# Lecture Notes: A Two-Helix Minibinder on a DUF4783 Domain

The target is a DUF4783 domain-containing protein from Salinivirgaceae.

Target sequence: MLKQIGTVLLLITAFHLHSQTALEMPKKLDLGIKKGDASIVARFFNENLEMAIEGDENIYSARQAEFVLQKFFRAHKPKSFYINHQGGKTNTSYIIGTLSTENGSFKMILLLKKSDISVKIHQLRIENE

Starting minibinder: MEDEEEKKEKRRKRREFRIRKKMEMIEIVKEAGDDSEDVKEFLKLLKKELKKLEKKIKEEEKR

In silico complex, binder last:
């Protein structure tokens, strides 16, 4: 009886360690990407973020990044977004996904960081596949 | 009005800040231990960008 209780406790502990995962992508952010709604996505922008859309990486304010992303979504209306890989820690994650649009598929990469109570995008990349 | 030395110092501090941020991103990706090709490619890109930033600071210090 005492050995069985000890075995169950070990399995529960091991299960919790195995279940620790990276910071999850907020559902509203996922919806904003799938709808091609730059204003919804921009609610998650850090005050300044690194952004690379179809080329050069640069540092943008949240408003500048919203404008750049809006132009991209207008030129390439999203149809779906599939997450290929994600990982990281409790307060950080990277997400690599495929953004399918009306006129092409793109690799989309996000770097998310949790600060206090909010999740923010610190890097956004969109590259042709 | 700012002189040229103050402007150079501000640019250097911004690049140093970007280097620290890039190193943090690289560490996050490395610590996940994901050996997939997509993650390896992303890590390679981050390292390439880090080297570009370091090169720019070194070039500015020579001036």
């Amino acid at each position: 009886m005492l050995k069985q209780i000890g075995t169950v406790l070990l399995l529960i502990t091991a299960f919790h360690l195995h279940s620790q995962t990276a910071l999850e992508m907020p559902k509203k952010l996922d919806l904003g990407i799938k709808k091609g709604d730059a204003s919804i996505v921009a609610r998650f922008f850090n005050e300044n973020l690194e952004m690379a859309i179809e080329g050069d990486e640069n540092i943008y304010s949240a408003r500048q990044a919203e404008f750049v992303l809006q132009k991209f979504f207008r030129a390439h209306k999203p149809k779906s977004f599939y997450i290929n890989h994600q990982g990281g820690k409790t307060n950080t994650s990277y997400i690599i996904g495929t953004l399918s649009t009306e006129n092409g598929s793109f690799k989309m990469i996000l770097l998310l960081k949790k600060s206090d109570i909010s999740v923010k995008i610190h890097q956004l990349r969109i590259e042709n596949e | 009005m700012e002189d040229e030395e103050e402007k150079k110092e501000k640019r250097r501090k911004r690049r140093e800040f970007r280097i620290r941020k890039k190193m943090e991103m690289i560490e996050i990706v490395k610590e996940a231990g994901d050996d997939s090709e997509d993650v390896k490619e992303f890590l390679k890109l981050l390292k390439k960008e880090l080297k570009k930033l370091e090169k720019k600071i070194k070039e500015e210090e020579k001036r």

Every structure and every outcome below was computed; none was measured in an assay.

## Helix 1 across the strands

The first variant carried R14Y/V29I, both in the binder's helix 1. It ranked about level with the starting design in predicted binding, so the starting design remained the incumbent. R14 had made no steady contact with the target, while Y14 packed against the target's I59. V29 had only grazed the target's Y94, and the larger I29 packed against it. Elsewhere, M25 lost its packing on the target's Q123 and D38 lost a hydrogen bond to the target's H85. These losses may have offset the new contacts.

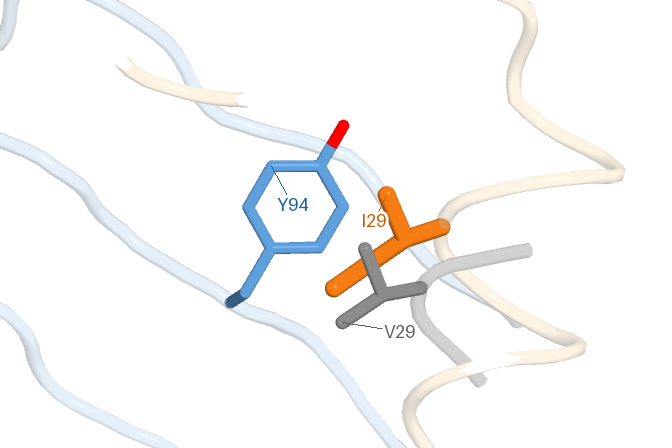
Close-up of V29I, with the old side chain gray, the new one orange and the target's Y94 blue. Throughout, dashed lines are the polar contacts of just the one model drawn; the text follows the consensus of the predictions, so the two can differ.

The next variant combined I28Q in helix 1 with L45Y in helix 2. It was expected to be a far weaker binder, and the incumbent stayed. In the incumbent, I28 packed on the target's T92 and L45 on the target's R125. The model found no reliable placement for the variant, so there were no new contacts to compare. Polar glutamine is a poor substitute for a greasy isoleucine, which may have contributed, but the two mutations came together and the loss can't be assigned to either.

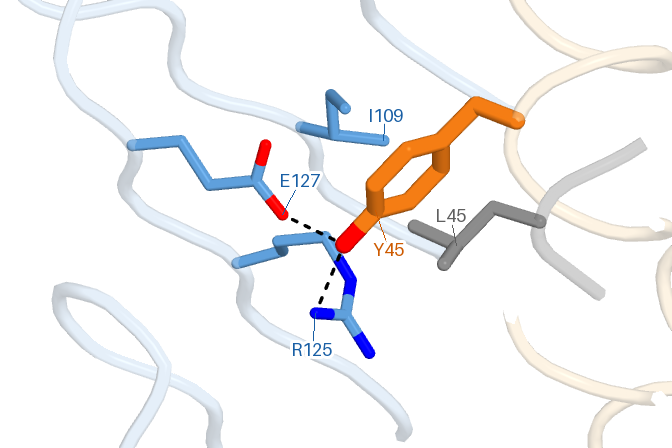
Close-up of L45Y near the target's I109, R125 and E127.

K21Q/K22M changed two neighbors in helix 1. Computed binding went down sharply, and the mutations were dropped. K21 had hydrogen-bonded to the target's H122. K22 had formed salt bridges with the target's E50 and E57, despite sitting close to the like-charged R125. Again the model gave no trustworthy pose. Methionine carries no charge and cannot form those salt bridges, a plausible part of the loss, though K21Q may have shared in it.

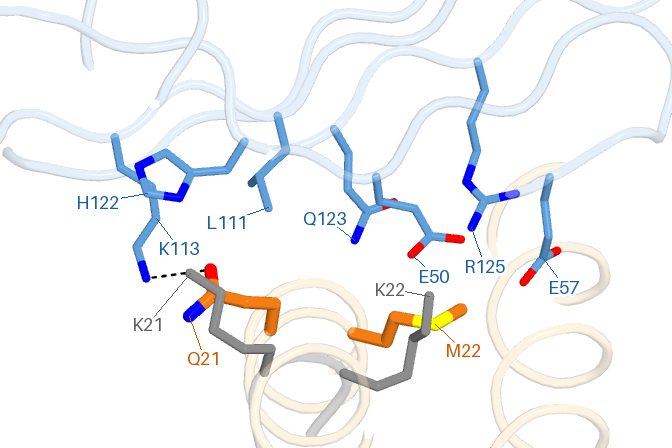
Close-up of K21Q and K22M among the target's E50, E57, L111, K113, H122, Q123 and R125.

## Helix 2 and the K107 side

E41L/L46W moved the work to helix 2. The modelled interface deteriorated, and the incumbent was kept. E41 had a salt bridge with the target's K107; L41 made no steady contact. L46 had only grazed the target's Q123 and R125, and the much larger W46 did little more, adding a light touch on I109. Meanwhile D38 lost its packing on the target's I96, and V39 lost its packing on Y94. A lost charge pair with K107 is a reasonable partial explanation, since leucine cannot replace it.

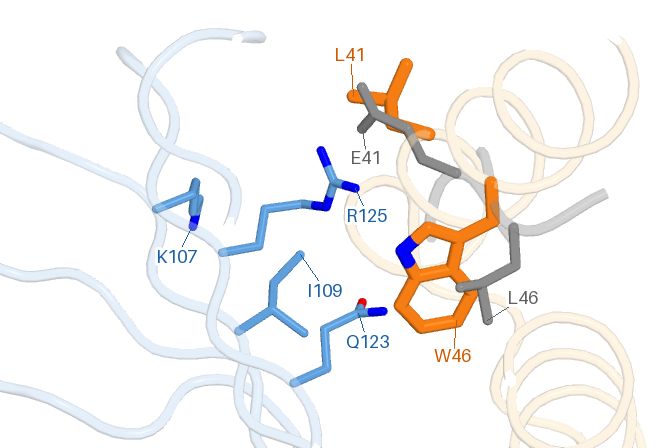
Close-up of E41L and L46W near the target's K107, I109, Q123 and R125.

I28V/D38E then paired a trimmed side chain in helix 1 with a lengthened one at the start of helix 2. This variant ranked higher in predicted binding and became the new incumbent, so both mutations were carried forward. V28 kept the packing on the target's T92 and added L111. E38 kept the hydrogen bond to H85 and the salt bridge with K107, packed on both, and gave up D38's packing on I96. It also came near the target's like-charged E129. The salt bridge between E41 and K107 disappeared, so E38 now held that lysine without it. Both new side chains preserved the character of the old ones, which may be why the main contacts survived, but the gain belongs to the pair.

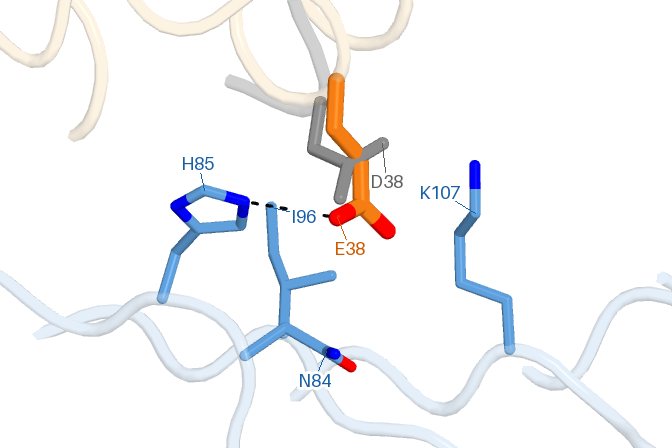
Close-up of D38E near the target's N84, H85, I96 and K107.

## The first half of helix 1, from I59 to K113

K21I/E24D returned to the middle of helix 1. Computed binding went up, and this variant became the incumbent with both mutations kept. In the previous incumbent, K21 touched the target's Q123 through a backbone hydrogen bond only. I21 instead packed its side chain on E50 and Q123. D24 retained E24's salt bridge with the target's K113 and packed on it, while giving up E24's packing on L111. Nearby, F17 gained packing on N48, and R18 gained a salt bridge with E50. A greasy side chain at 21 seems to use this surface well, although the trial did not separate it from E24D.

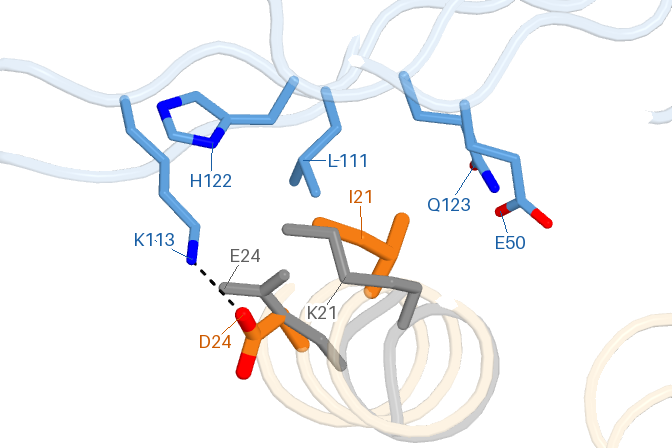
Close-up of K21I and E24D near the target's E50, L111, K113, H122 and Q123.

R14Y/R18K altered two arginines one helical turn apart. It was expected to be a far weaker binder, and the incumbent stood. Y14 kept R14's packing on the target's I59 and added a hydrogen bond to that residue's backbone. R18 had made salt bridges with the target's E50 and E57 as well as packing on I59; K18 kept only the packing. F17 also lost its contact with N48. The missing salt bridges may have hurt, but lysine is still positively charged, and the contacts don't account for so large a drop.

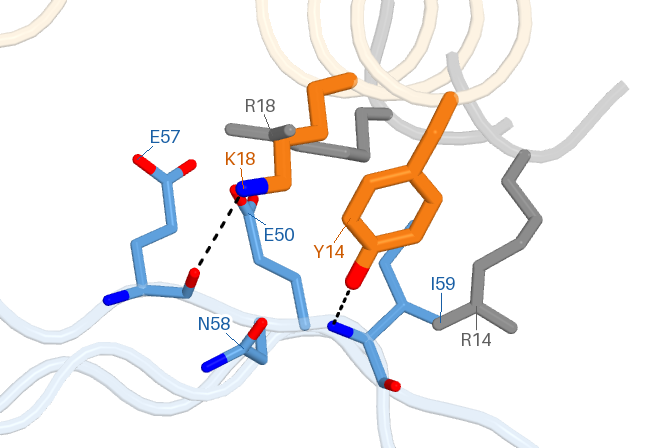
Close-up of R14Y and R18K near the target's E50, E57, N58 and I59.

F17V/R18H worked on the same patch. Computed binding again fell a long way, and neither mutation was kept. F17 had packed on the target's N48, L49 and I59, whereas V17 reached only I59. H18 replaced R18's two salt bridges with a hydrogen bond to E57 and packing on E57, N58 and I59. Farther along the helix, D24 lost its salt bridge with K113. Valine is much smaller than phenylalanine, so lost hydrophobic coverage is a likely contributor, but R18H changed at the same time.

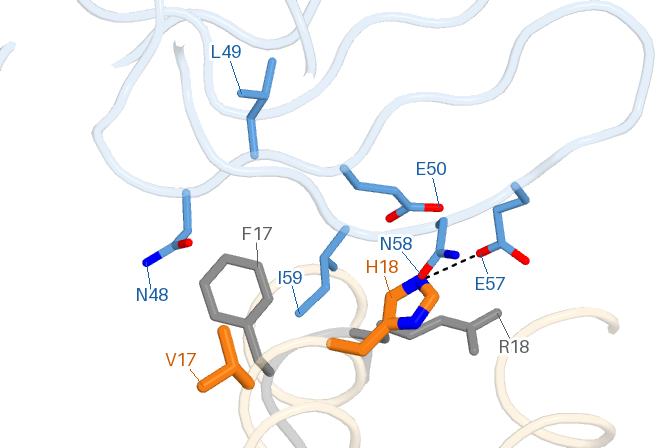
Close-up of F17V and R18H near the target's N48, L49, E50, E57, N58 and I59.

## The K89 loop and the far end of helix 1

R14Q/E31D made one change near each end of the helix 1 contact surface. Its predicted binding was about equal to the incumbent's, which stayed in place. Q14 packed on the target's I59 as R14 had. D31 kept both the packing and the salt bridge that E31 made with the target's K89. Aspartate carries the same charge as glutamate, which fits the unchanged contact.

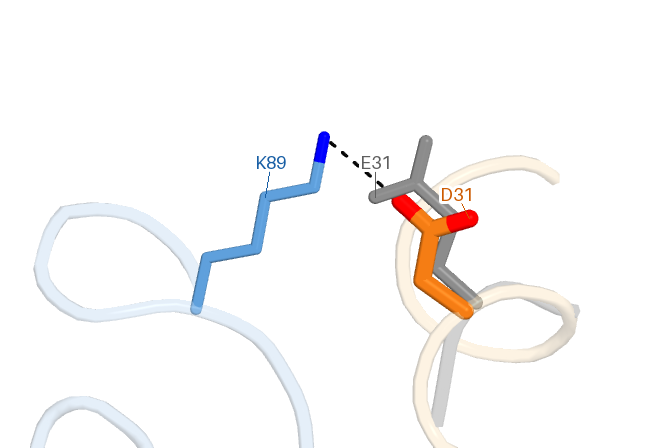
Close-up of E31D beside the target's K89.

E27D/A32S/L45K placed two mutations in helix 1 and one in helix 2. The modelled interface improved, and this variant became the incumbent with all three mutations. E27 had only grazed the target's K89, while D27 formed a salt bridge with it. S32 kept A32's packing on the target's G87 and Y94 and added a hydrogen bond to Y94. K45 gained a salt bridge with the target's E127, where L45 had made only light contact, though it also sat close to the like-charged R125. Each mutation added a polar or charged contact that its predecessor lacked, a likely source of the gain, but their shares are unknown.

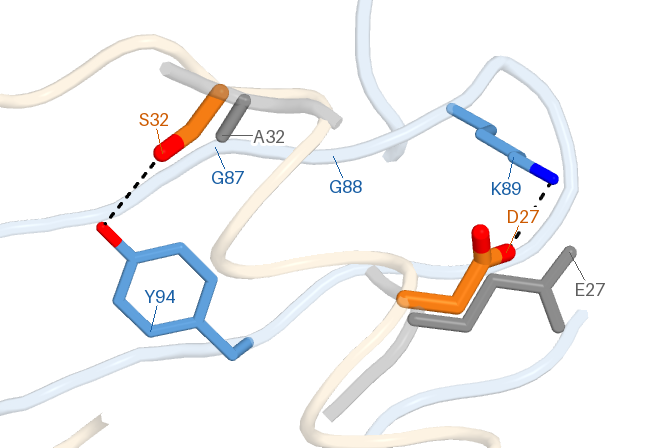
Close-up of E27D and A32S near the target's G87, G88, K89 and Y94.

R18K/E31A trimmed two charged helix 1 residues. It came out level with the incumbent in computed binding and was not adopted. By this stage R18 packed on the target's I59 without a steady salt bridge, and K18 packed there too. A31 still packed on G88 and K89, as E31 had. With no salt bridge at either position to lose, the even result is unsurprising.

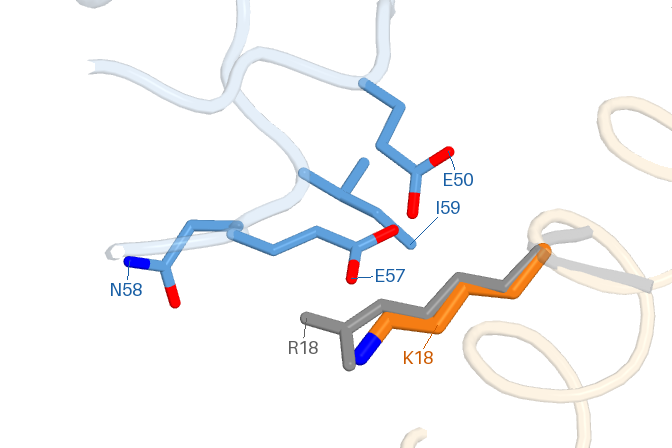
Close-up of R18K near the target's E50, E57, N58 and I59.

## R18 and the loop between the helices

E4K/R18K/D34N touched the start of helix 1, its I59 contact and the loop joining the helices. Predicted binding was essentially unchanged, and the incumbent remained. Neither E4 nor K4 made a steady contact with the target. K18 again packed on I59, and N34 kept D34's hydrogen bond to the target's H85. Asparagine is polar like aspartate, so it can still hydrogen-bond without the charge.

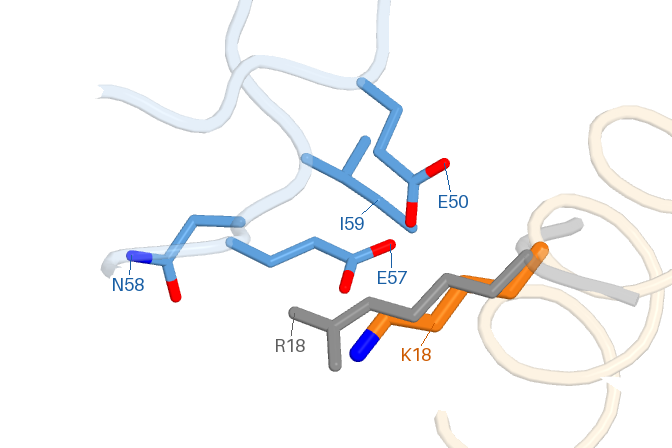
Close-up of R18K, from the variant with E4K and D34N, near the target's E50, E57, N58 and I59.

R18K/D34N repeated that pair without E4K. The variant ranked on a par with the incumbent, which was retained. K18 packed on I59 and N34 hydrogen-bonded to H85, just as before. The matching results suggest that E4K had little influence in either direction.

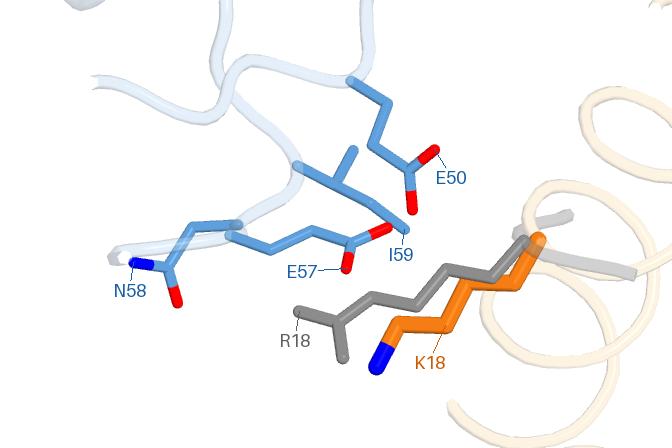
Close-up of R18K, from the variant with D34N, near the target's E50, E57, N58 and I59.

V29I/E31A revisited the Y94 and K89 contacts. Computed binding held steady, so the incumbent was not replaced. I29 packed on Y94 as V29 did. A31 kept its packing on K89 but lost G88. In helix 2, F42 exchanged packing on the target's I96 for packing on R125. Valine and isoleucine are both greasy and similar in size, which fits their near equivalence here.

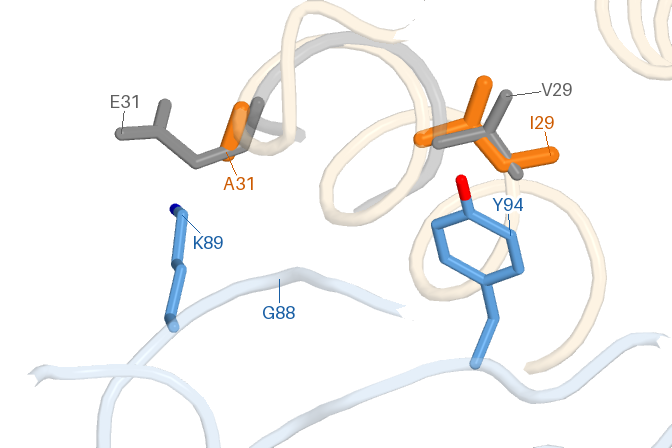
Close-up of V29I and E31A near the target's G88, K89 and Y94.

## Charged positions around E57 and R125

K22E/E38D reversed a charge in helix 1 and shortened an acid in helix 2. The result was a tie in predicted binding, and the incumbent stayed. K22 had a salt bridge with the target's E57 and sat near R125. E22 switched partners, forming a salt bridge with R125 and a hydrogen bond to Q123, but now lay close to the like-charged E50 and E57. D38 kept its contacts with H85 and lost the salt bridge with K107. Because this patch holds both charges, either sign at 22 can find a partner, which may explain the balance.

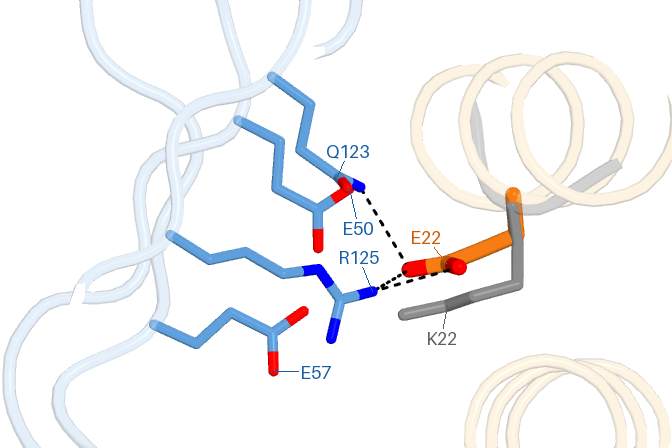
Close-up of K22E near the target's E50, E57, Q123 and R125.

K22R/D27R put arginine at two helix 1 positions. Computed binding was again about the same, and neither mutation was carried forward. R22 formed salt bridges with both E50 and E57, one more than K22. R27 lost D27's salt bridge with K89 and only brushed the target's T92, as expected when two positive charges face each other. The gain at one site may have offset the loss at the other.

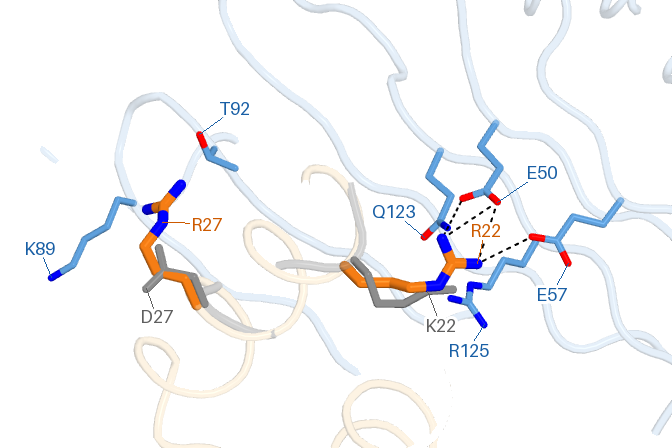
Close-up of K22R and D27R near the target's E50, E57, K89, T92, Q123 and R125.

K7R/E31A/D34N combined a distant helix 1 position with two already explored. It was expected to bind about as well as the incumbent, which was kept. Residue 7 made no steady contact as lysine or arginine. A31 packed on K89 but not G88, and N34 kept the hydrogen bond to H85. Little changed at the interface, in line with the flat outcome.

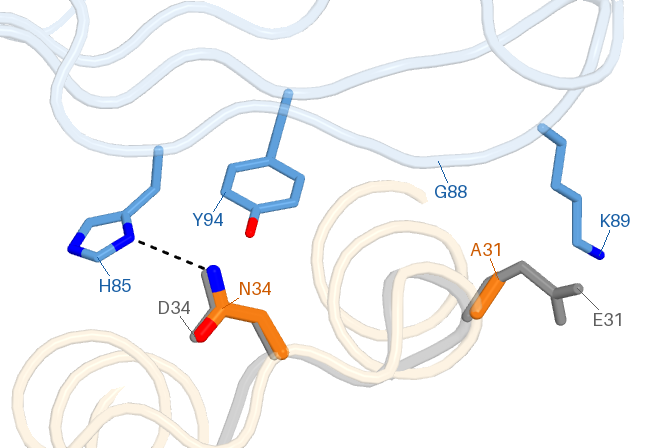
Close-up of E31A and D34N near the target's H85, G88, K89 and Y94.

## The overall best design

The overall best was the E27D/A32S/L45K variant, which also carried I28V, D38E, K21I and E24D. It was predicted to be a far stronger binder than the starting design.

Final sequence: MEDEEEKKEKRRKRREFRIRIKMDMIDVVKESGDDSEEVKEFLKKLKKELKKLEKKIKEEEKR

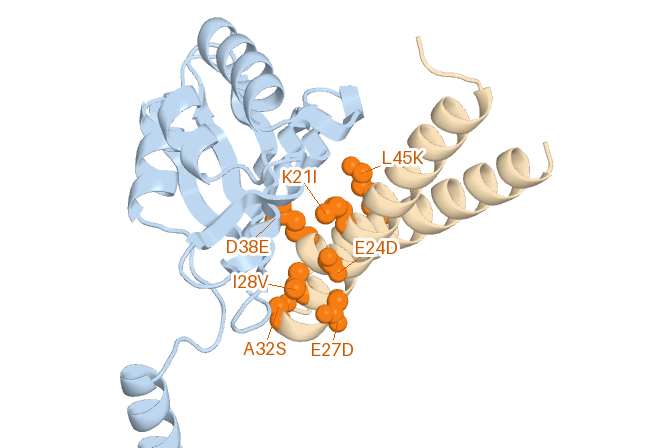
The whole final complex, with the target pale blue, the binder pale orange, and side chains that differ from the start shown as orange spheres.

## What this target wants from a binder

The predictions favor a greasy stripe along helix 1. Phenylalanine at 17 covers the target's L49 and I59, isoleucine at 21 reaches L111, H122 and Q123, and valine at 28 packs around T92 and Y94. Valine or isoleucine serves at 29. Polar replacements at 21 and 28, and a smaller residue at 17, appeared only in variants that fell sharply, always with a second mutation, so they are best avoided without being proven culprits.

Around that stripe, the predictions favor charges matched to the target: acids at 24 and 38 toward K113 and K107, and lysine at 45 toward E127. Aspartate at 27 pairs with K89, although arginine was tolerated there alongside K22R. Position 22 accepted either charge, while its one uncharged replacement came in a failing pair. Serine at 32 adds a hydrogen bond to Y94.

Some positions look forgiving. E31 tolerated aspartate or alanine, and D34 tolerated asparagine. R18 accepted lysine in the later incumbent, but R18K with R14Y failed in an earlier one, so its tolerance may depend on its surroundings. In helix 2, the predictions give no support for replacing E41 with leucine and L46 with tryptophan together.